# Fitting an antibody to the acidic, oily face of a RelE/ParE toxin

The target, a type II toxin-antitoxin system RelE/ParE family toxin from Flavobacteriaceae, presents a mostly helical site where carboxylates mingle with hydrophobic side chains. A binder must cover the oily surface without stripping water from charges that are then left unpaired.

Target sequence: MEINFTTSANISFEDEIEFILRKWNLDEVEKFMNLVDDFVNNLSKNPYLGKKSNKRAIRVFVISKQTTVIYKVFDDINRIDVLYFWNNKRNPKDLKKYII

Starting antibody Fv: VH: EVKLHQSGAELVNPGASVKISCKAPGYPWNQKLMEWVKQRPGHGLEWIGEILLIKNAPNYNEKFKDKATFTADTSSNTAYMQLSSLTSDDSAVYYCAKIPKYYWGQGTTVTVSS VL: DIELTQSPSSMYASLGERVTITCKASQDISKDLNWFQQKPGKSPKTLIYHTDKLADGVPSRFSGSGSGQDYSLIISSLEFEDMGIYYCLQRYKRPRTFGGGTKLELK

Co-folded model of the target and the binder:
């Protein structure tokens, strides 16, 4: 299945990299990037890897203690859109607009 | 599907500079951190340093801090390495690699004429 | 800088033979060690990362082990395509450092 990163996904991914670099170091950025790469490779083989959300076709997958990925499956066109990289330390009220 | 493409071979005079490009076409999540490696016959592989592309933030091996300069064009996911004040010791094959999983470029041969 | 000493520097081996290449670090590197293969005229190829994790597309005859200062790459049954030079790399501390390489030739 083809995987596409939306503009919001790209921006939030870079925000997560910046957060990790500021709080820890470059070695932790490398680990995060490896987790995302593994997730994307697994997602292409298993689109339903993440948990269902209340929004139609939107799923969530916990990448790490710090980060949750939000994505949407388009079965009709054999495509998955990665929508957002959510920082788990943020106010969970703000997450609801992506999944509810 | 992910392949790094480096600029072509360079034949240069002593004292000159050369700029090598490395482009990592593919998905945005795996194009953010790159490393540069030098290989000379009889000297093995040497880590020159790394750059975090989104910050244009290099880290150099102290051995190369006065030799190599890293820059990046984040809009094209292209990393650059400039080598300055070239000598015969700089004649080598130079590789870029995308981390964390080490997808390597094809190498760029730099030859400094004697 | 952390020094990596590879042994042997070169070796001959026969098809089907079990091959072991070692990498000794000058200090504990907490299993933060990768293995690469390089064939003549080609760029390096990742075989193993983090001591024992097989890279995508690498045959299962390759394996890695070790801890502390002592690490090994094992080829369980040598094939013709396995000829080349093998390098270890530590990523525990900066600067990252490579071993001197092990040249593997067909007997």
């Amino acid at each position: 299945m083809e995987i596409n990163f939306t503009t919001s996904a790209n921006i939030s991914f870079e925000d997560e990299i910046e957060f990790i670099l500021r709080k820890w170091n470059l070695d932790e950025v490398e680990k995060f990037m490896n987790l995302v790469d593994d997730f994307v490779n697994n997602l292409s083989k298993n689109p339903y890897l993440g948990k269902k959300s209340n929004k139609r076709a939107i799923r969530v997958f916990v990448i790490s203690k710090q980060t949750t990925v939000i994505y949407k499956v388009f079965d009709d066109i054999n495509r998955i859109d990665v929508l957002y990289f959510w920082n788990n330390k943020r106010n969970p009220k703000d997450l609801k607009k992506y999944i509810i | 599907e992910v392949k790094l493409h480096q600029s072509g071979a360079e034949l240069v005079n002593p004292g000159a500079s050369v700029k090598i490009s490395c482009k990592a076409p593919g998905y945005p999540w795996n194009q953010k951190l790159m490393e540069w490696v030098k290989q000379r016959p009889g000297h093995g592989l040497e880590w020159i340093g790394e750059i975090l592309l989104i910050k244009n933030a290099p880290n150099y091996n102290e051995k190369f801090k006065d030799k190599a300069t890293f820059t990046a064009d984040t809009s094209s996911n292209t990393a650059y390495m400039q080598l300055s004040s070239l000598t015969s010791d700089d004649s080598a094959v130079y590789y870029c690699a995308k981390i964390p999983k080490y997808y390597w470029g094809q190498g760029t041969t730099v030859t400094v004429s004697s | 800088d952390i020094e990596l000493t590879q042994s042997p520097s070169s070796m001959y081996a026969s098809l089907g033979e079990r091959v072991t290449i070692t990498c000794k670090a000058s200090q504990d590197i907490s299993k933060d060690l990768n293995w690469f293969q390089q064939k003549p005229g080609k760029s390096p190829k990742t075989l193993i990362y983090h001591t024992d994790k097989l890279a995508d597309g690498v045959p299962s005859r390759f394996s890695g082990s070790g801890s502390g200062q002592d690490y090994s790459l094992i080829i369980s049954s040598l094939e013709f395509e396995d000829m080349g030079i093998y390098y270890c790399l530590q990523r525990y501390k900066r600067p990252r450092t490579f071993g001197g390489g092990t040249k593997l030739e067909l007997k």

All structures and binding outcomes here come from computation, not experiment. Binder residues carry VH or VL and are numbered sequentially along each chain; unlabelled residues belong to the target. Each trial modifies the parent, the best design so far.

## The charged contacts

Problem 1. The swaps are VH lysine 32 to tyrosine, VH lysine 55 to leucine, VL alanine 55 to lysine and VL arginine 94 to tyrosine. The old lysines pair with Glu14 and Glu18 respectively, the arginine with Asp27 and Glu30; the alanine has no steady contact. Does binding change at all?

Solution. Yes, predicted binding weakens greatly, and the parent stays. No reliable pose emerges, but removing three salt-bridging side chains at once is a plausible cause.

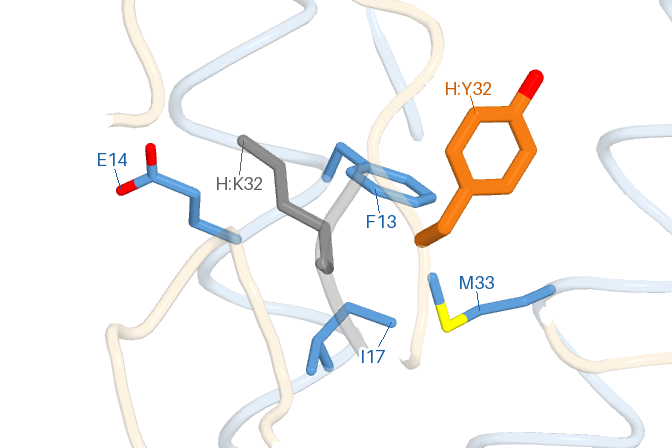
VH lysine 32 (gray) to tyrosine (orange), with target Phe13, Glu14, Ile17 and Met33 (blue). Throughout, dashed lines are the polar contacts of just the one model drawn; the discussion ignores those that don't recur across predictions.

Problem 2. This trial takes VH tyrosine 27 to phenylalanine, VH leucine 52 to isoleucine, VH lysine 101 to arginine and VL arginine 96 to glycine. In order, the originals graze Ile3, cover Ile17, pair with Asp37 and Asp38, and pair with Asp27 and Glu30. Does the binder attach better?

Solution. No, it is expected to attach far less well. Its placement is uncertain, though the glycine is a suspect because it deletes a charge serving two carboxylates.

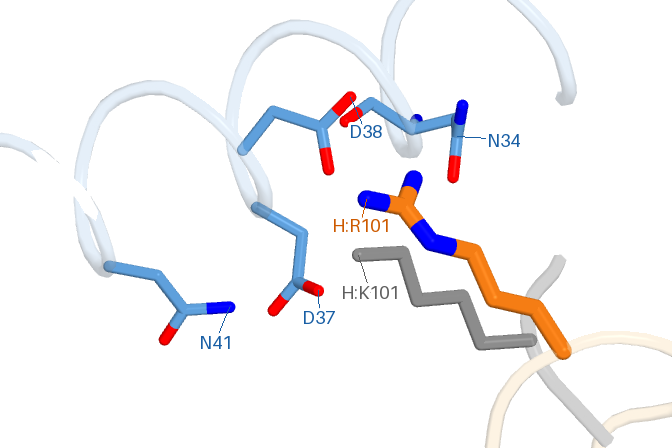
VH lysine 101 to arginine, laid onto the parent's pose near Asp37, Asp38 and Asn41.

Problem 3. Which way does affinity move with VH lysine 101 to arginine and VL arginine 94 to tyrosine? The first position pairs with Asp37 and Asp38; the second touches Leu26 and pairs with Asp27 and Glu30.

Solution. Upward, by prediction, and both swaps carry forward. VH Arg101 pairs with Asp37 and hydrogen-bonds to Asn41, while VL Tyr94 rests against Asp27 and bonds to its backbone. The lost charge may be affordable because VL Arg91 and VL Arg96 remain beside these acids.

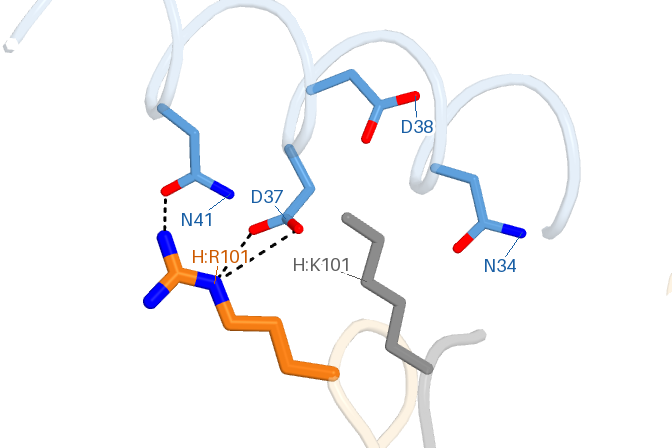
VH lysine 101 to arginine, with Asn34, Asp37, Asp38 and Asn41.

## The helical face and its flanks

Problem 4. Do VH lysine 32 to arginine and VH leucine 52 to methionine damage the interface? The lysine touches Phe13 and Met33 and pairs with Glu14; the leucine lies against Ile17, Leu26 and Val29.

Solution. Yes, modelled binding suffers badly, leaving no dependable structure. Charge and hydrophobicity are preserved, so shape may be the difficulty.

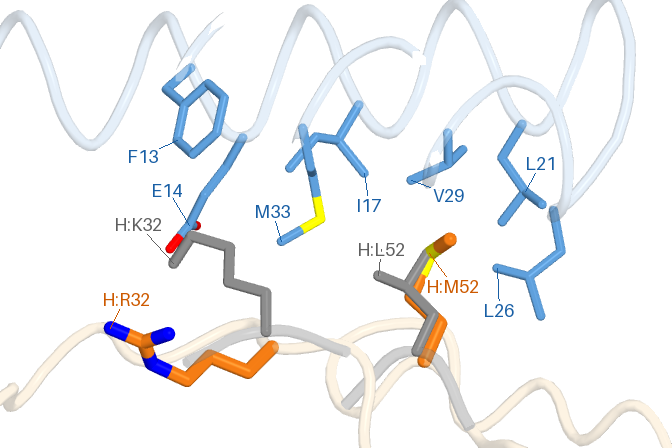
VH lysine 32 to arginine and VH leucine 52 to methionine, laid onto the parent's pose near Glu14, Ile17 and Val29.

Problem 5. Consider VH tyrosine 27 to alanine, VH arginine 101 to lysine, VL tyrosine 49 to arginine and VL arginine 91 to isoleucine. The tyrosines brush Asn4 and Asp38 respectively, VH Arg101 holds Asp37 and Asn41, and VL Arg91 pairs with Glu30. Is binding affected?

Solution. Yes, it is predicted to weaken sharply. No pose is trustworthy, but Glu30 lies near VH Glu50, and losing a neighbouring positive charge could expose their repulsion.

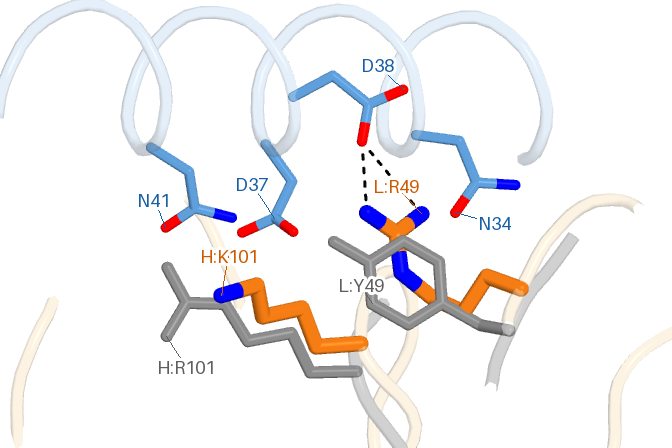
VH arginine 101 to lysine and VL tyrosine 49 to arginine, with Asp37, Asp38 and Asn41.

Problem 6. The swaps are VH leucine 33 to arginine, VH arginine 101 to lysine, VL arginine 91 to glycine and VL tyrosine 94 to proline. The leucine covers Leu26, Glu30 and Met33, the arginines engage Asp37, Asn41 and Glu30, and the tyrosine holds Asp27. Is attachment better?

Solution. No, computed attachment is much poorer, with no settled pose. Crowding a charge against hydrophobic residues could contribute, as could losing VL Arg91 again.

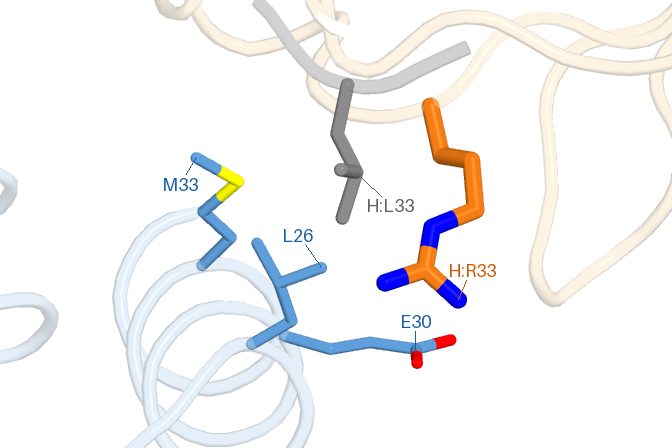
VH leucine 33 to arginine, with Leu26, Glu30 and Met33.

Problem 7. Where does affinity go with VH proline 28 to isoleucine and VH isoleucine 54 to valine? The proline has no steady contact; the old isoleucine lies against Glu14 and Ile17.

Solution. Steeply downward, in the prediction. Without a reliable pose, contacts cannot explain the drop.

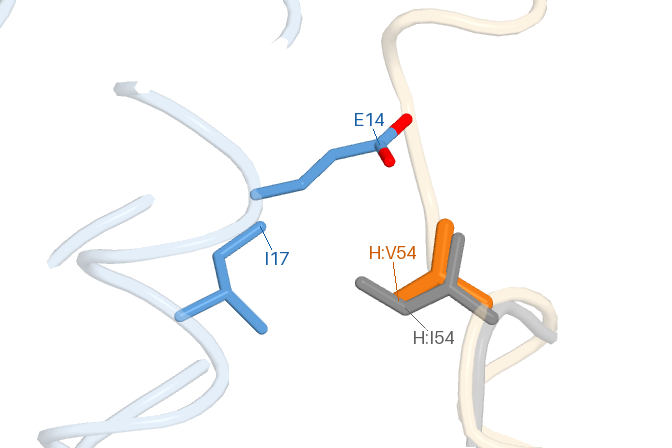
VH isoleucine 54 to valine, with Glu14 and Ile17.

Problem 8. VH isoleucine 54 to valine, beside Glu14 and Ile17, now accompanies VH glutamine 31 to alanine, at a position lacking steady contact. Is the interface harmed?

Solution. Yes, expected binding suffers severely, and placement is again uncertain. The shared valine suggests that this parent needs the longer side chain, though neither trial isolates it.

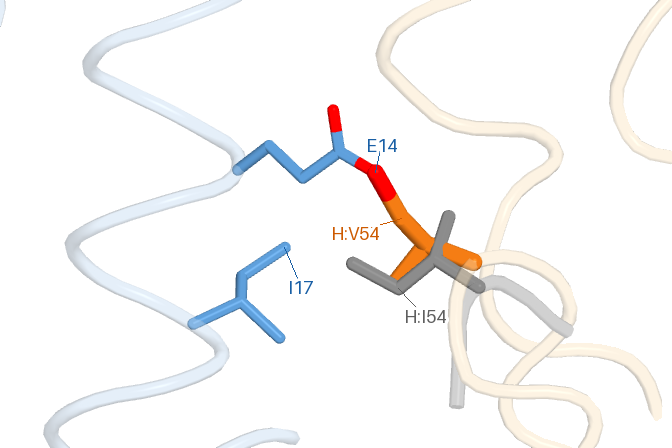
VH isoleucine 54 to valine, beside Glu14 and Ile17.

## The first VH loop and its surroundings

Problem 9. Take VH tryptophan 29 to tyrosine, VH lysine 32 to tyrosine and VH proline 58 to threonine. The tryptophan spans Phe5, Phe13, Val36, Asp37 and Val40; the lysine meets Phe13, Glu14 and Met33; the proline grazes Leu26. Does this do anything to binding?

Solution. Yes, predicted binding strengthens, and all three swaps enter the parent. VH Tyr29 touches Phe5, VH Tyr32 covers Phe13, Ile17 and Met33, and VH Thr58 still grazes Leu26. VH Ala57 also reaches Leu21. New hydrophobic packing may help, but several contacts vanish, including the Glu14 salt bridge, so the explanation is incomplete.

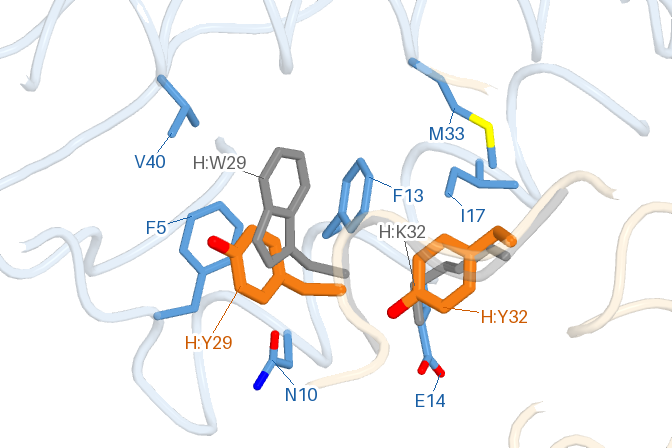
VH tryptophan 29 to tyrosine and VH lysine 32 to tyrosine, with Phe5, Phe13, Ile17 and Met33.

Problem 10. This trial combines VH proline 28 to isoleucine, VH leucine 33 to isoleucine, VH isoleucine 54 to valine and VL lysine 53 to arginine. The proline lacks steady contact, the leucine meets Leu26 and Glu30, the isoleucine meets Glu14 and Ile17, and the lysine pairs with Asp38. Does the binder attach better?

Solution. Yes, it is modelled to attach better, and all four swaps carry forward. VH Ile28 reaches the strand residues Ile3 and Phe5, VH Ile33 adds Met33, and VH Lys55 gains a salt bridge to Glu14. VL Arg53 keeps Asp38, while VH Val54 touches only Glu14. Broader hydrophobic coverage probably helps. Both swaps from trial 7 are present, so their effect appears to depend on context.

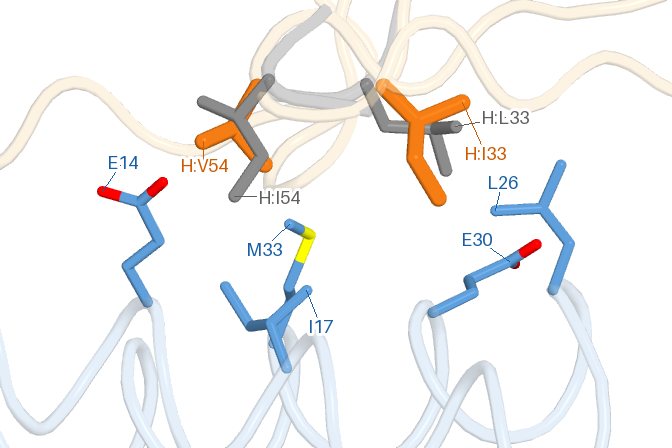
VH leucine 33 to isoleucine and VH isoleucine 54 to valine, with Glu14, Ile17, Leu26 and Met33.

Problem 11. Which way does affinity move with VH isoleucine 28 to methionine, VH tyrosine 29 to alanine and VH leucine 52 to phenylalanine? The first covers Ile3 and Phe5; the second Phe5, Phe13 and Asp37; the third Ile17, Leu26, Val29 and Met33.

Solution. Far downward, as computed, with no credible pose. Alanine may leave a cavity, and phenylalanine may overfill the leucine's space.

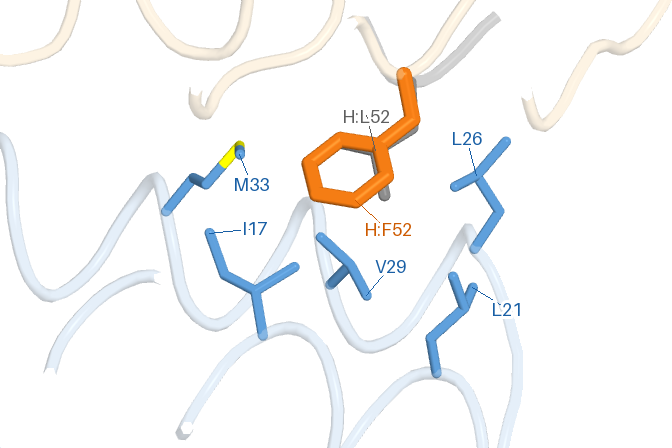
VH leucine 52 to phenylalanine, with Ile17, Leu26, Val29 and Met33.

Problem 12. Do VH isoleucine 28 to asparagine, VH glutamine 31 to alanine and VH isoleucine 99 to valine damage the interface? The first touches Ile3 and Phe5, the second now Phe13 and Ile17, and the third Glu30.

Solution. Yes, binding is predicted to suffer. VH Val99 keeps Glu30, but VH Asn28 loses the strand, VH Ala31 loses Ile17, and VH Lys55 no longer pairs with Glu14. Reduced hydrophobic burial is a likely contributor.

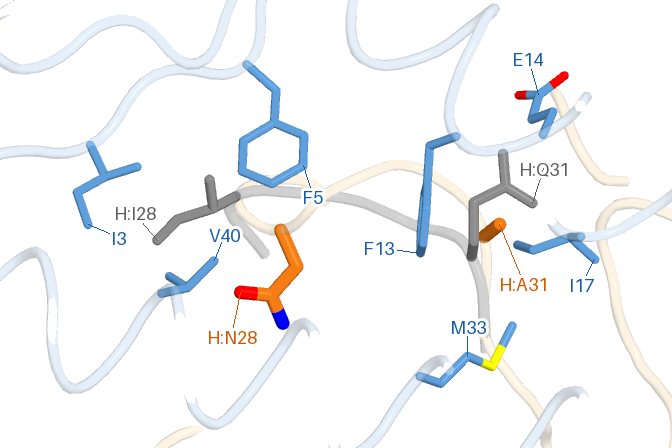
VH glutamine 31 to alanine and VH isoleucine 28 to asparagine, with Ile3, Phe5, Phe13 and Ile17.

Problem 13. Do VH tyrosine 27 to threonine and VH tyrosine 32 to threonine alter binding? In this parent, the former only brushes Asp37 and Asn41, the latter Met33.

Solution. Not really: the prediction is about neutral, and the parent stays. VH Thr27 has no steady contact, VH Thr32 brushes Met33, and VH Leu52 loses Met33. Neither ring seems to contribute much here.

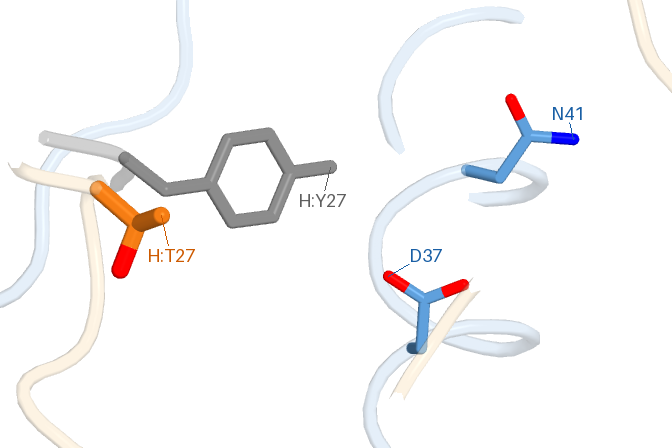
VH tyrosine 27 to threonine, with Asp37 and Asn41.

Problem 14. The swaps are VH tyrosine 27 to aspartate, VH isoleucine 28 to valine, VH tyrosine 29 to arginine and VH isoleucine 33 to methionine. The first skims Asp37 and Asn41, the middle two cover Ile3, Phe5, Phe13 and Asp37, and the fourth meets Leu26, Glu30 and Met33. Is attachment better?

Solution. No, it is expected to be poorer. VH Met33 keeps the same partners, but VH Asp27 and VH Val28 have none. VH Arg29 touches Phe5 and pairs with Asp37, losing Phe13. The new salt bridge apparently cannot repay the lost packing.

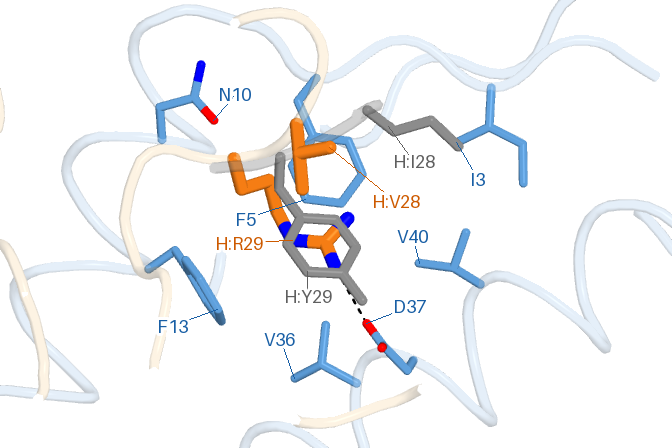
VH tyrosine 29 to arginine and VH isoleucine 28 to valine, with Ile3, Phe5, Phe13 and Asp37.

Problem 15. Where does affinity go with VH tyrosine 27 to asparagine, VH tyrosine 32 to aspartate and VH threonine 58 to valine? The first lightly touches Asp37 and Asn41, the second Met33, the third Leu26.

Solution. Predicted affinity roughly stays put, and the parent remains. VH Asn27 lacks steady contact, while the other two keep their light touches. VH Tyr29 gains Val36 as VH Leu52 loses Met33. The swapped positions appear peripheral.

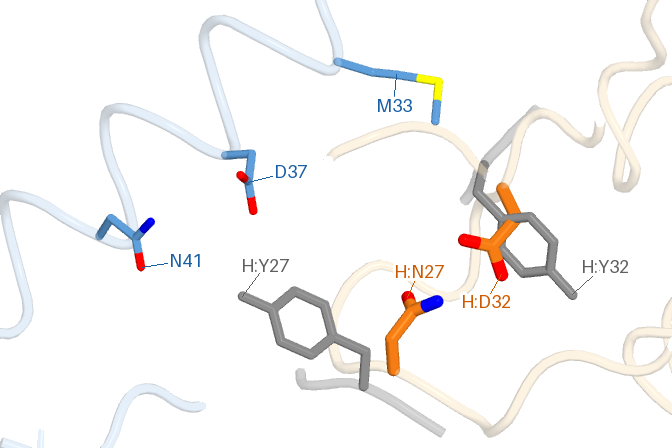
VH tyrosine 27 to asparagine and VH tyrosine 32 to aspartate, with Met33, Asp37 and Asn41.

## Around Asp37 and Asp38

Problem 16. Do VH isoleucine 28 to tryptophan, VH isoleucine 99 to histidine and VH proline 100 to tyrosine harm the interface? The first covers Ile3 and Phe5, the second Glu30, the third Met33 and Asp37.

Solution. Yes, modelled binding suffers. VH Trp28 meets Phe5, Val40 and Asn41, VH His99 hydrogen-bonds to Asn34, and VH Tyr100 to Asp38. VH Arg101 trades its Asn41 hydrogen bond for an Asp38 salt bridge. Polar contacts must compete with water, so these may not offset the packing lost at Ile3 and Met33.

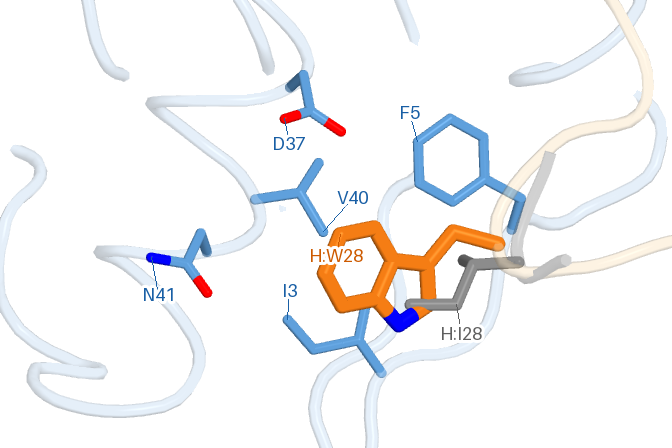
VH isoleucine 28 to tryptophan, with Ile3, Phe5, Val40 and Asn41.

Problem 17. Consider VH tyrosine 29 to arginine, VH alanine 57 to aspartate, VH asparagine 59 to phenylalanine and VL arginine 53 to serine. The tyrosine covers Phe5 and Phe13 and hydrogen-bonds to Asp37; the others respectively touch Leu21, graze Leu26 and pair with Asp38. Does binding change?

Solution. Yes, it is predicted to weaken greatly. VH Asp57 and VH Phe59 keep their neighbours, but VH Arg29 only skims Phe5 and Asn10, and VH Ile28 leaves the strand. Salt bridges to Asp38 and Glu14 disappear too, so the losses probably compound.

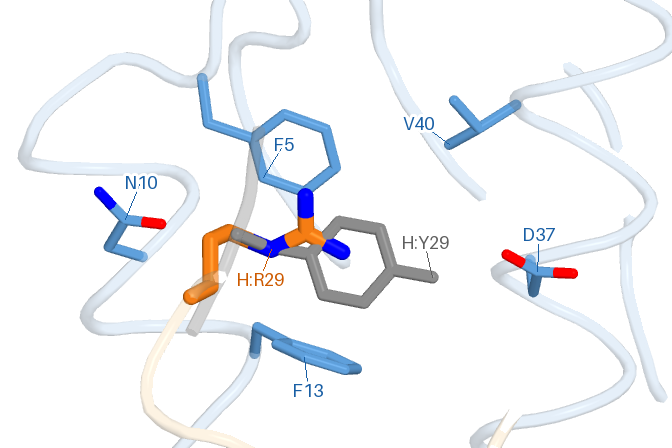
VH tyrosine 29 to arginine, with Phe5, Asn10, Phe13 and Asp37.

## The whole interface

The best design comes from trial 10 and includes the swaps of trials 3 and 9. It is predicted to bind far better than the start.

Final sequence: VH: EVKLHQSGAELVNPGASVKISCKAPGYIYNQYIMEWVKQRPGHGLEWIGEILLVKNATNYNEKFKDKATFTADTSSNTAYMQLSSLTSDDSAVYYCAKIPRYYWGQGTTVTVSS VL: DIELTQSPSSMYASLGERVTITCKASQDISKDLNWFQQKPGKSPKTLIYHTDRLADGVPSRFSGSGSGQDYSLIISSLEFEDMGIYYCLQRYKYPRTFGGGTKLELK

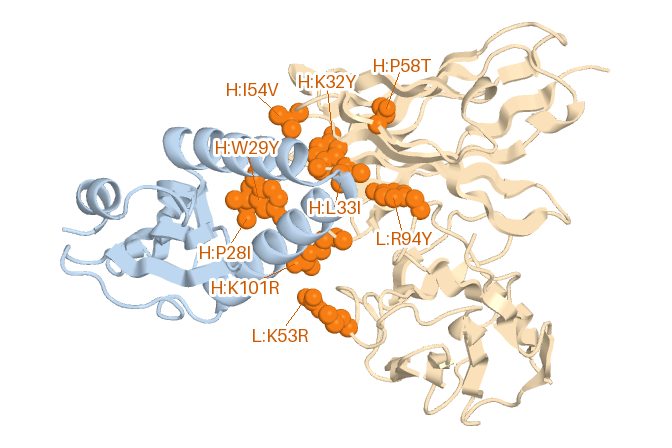
The final complex, target pale blue and binder pale orange, with side chains that differ from the start as orange spheres.

The predictions favor closely fitted hydrophobic side chains: VH Ile28 on Ile3 and Phe5, VH Ile33 on Leu26 and Met33, and VH Leu52 among Ile17, Leu26, Val29 and Met33. VH Tyr29 suits the mixed surface, offering a ring to Phe5 and Phe13 and a hydrogen bond to Asp37.

They also favor positive partners for the acids: VH Lys55 for Glu14 and Glu18, VH Arg101 for Asp37, VL Arg53 for Asp38, VL Arg91 for Glu30, and VL Arg96 for Asp27 and Glu30. VL Tyr94 adds a backbone hydrogen bond at Asp27, while VH positions 27, 32 and 58 tolerate variety in the final setting.

Because swaps come in groups, individual credit is an inference. Still, the predictions argue against removing those positive charges, resizing the fitted side chains, or trading hydrophobic packing for extra polar contacts.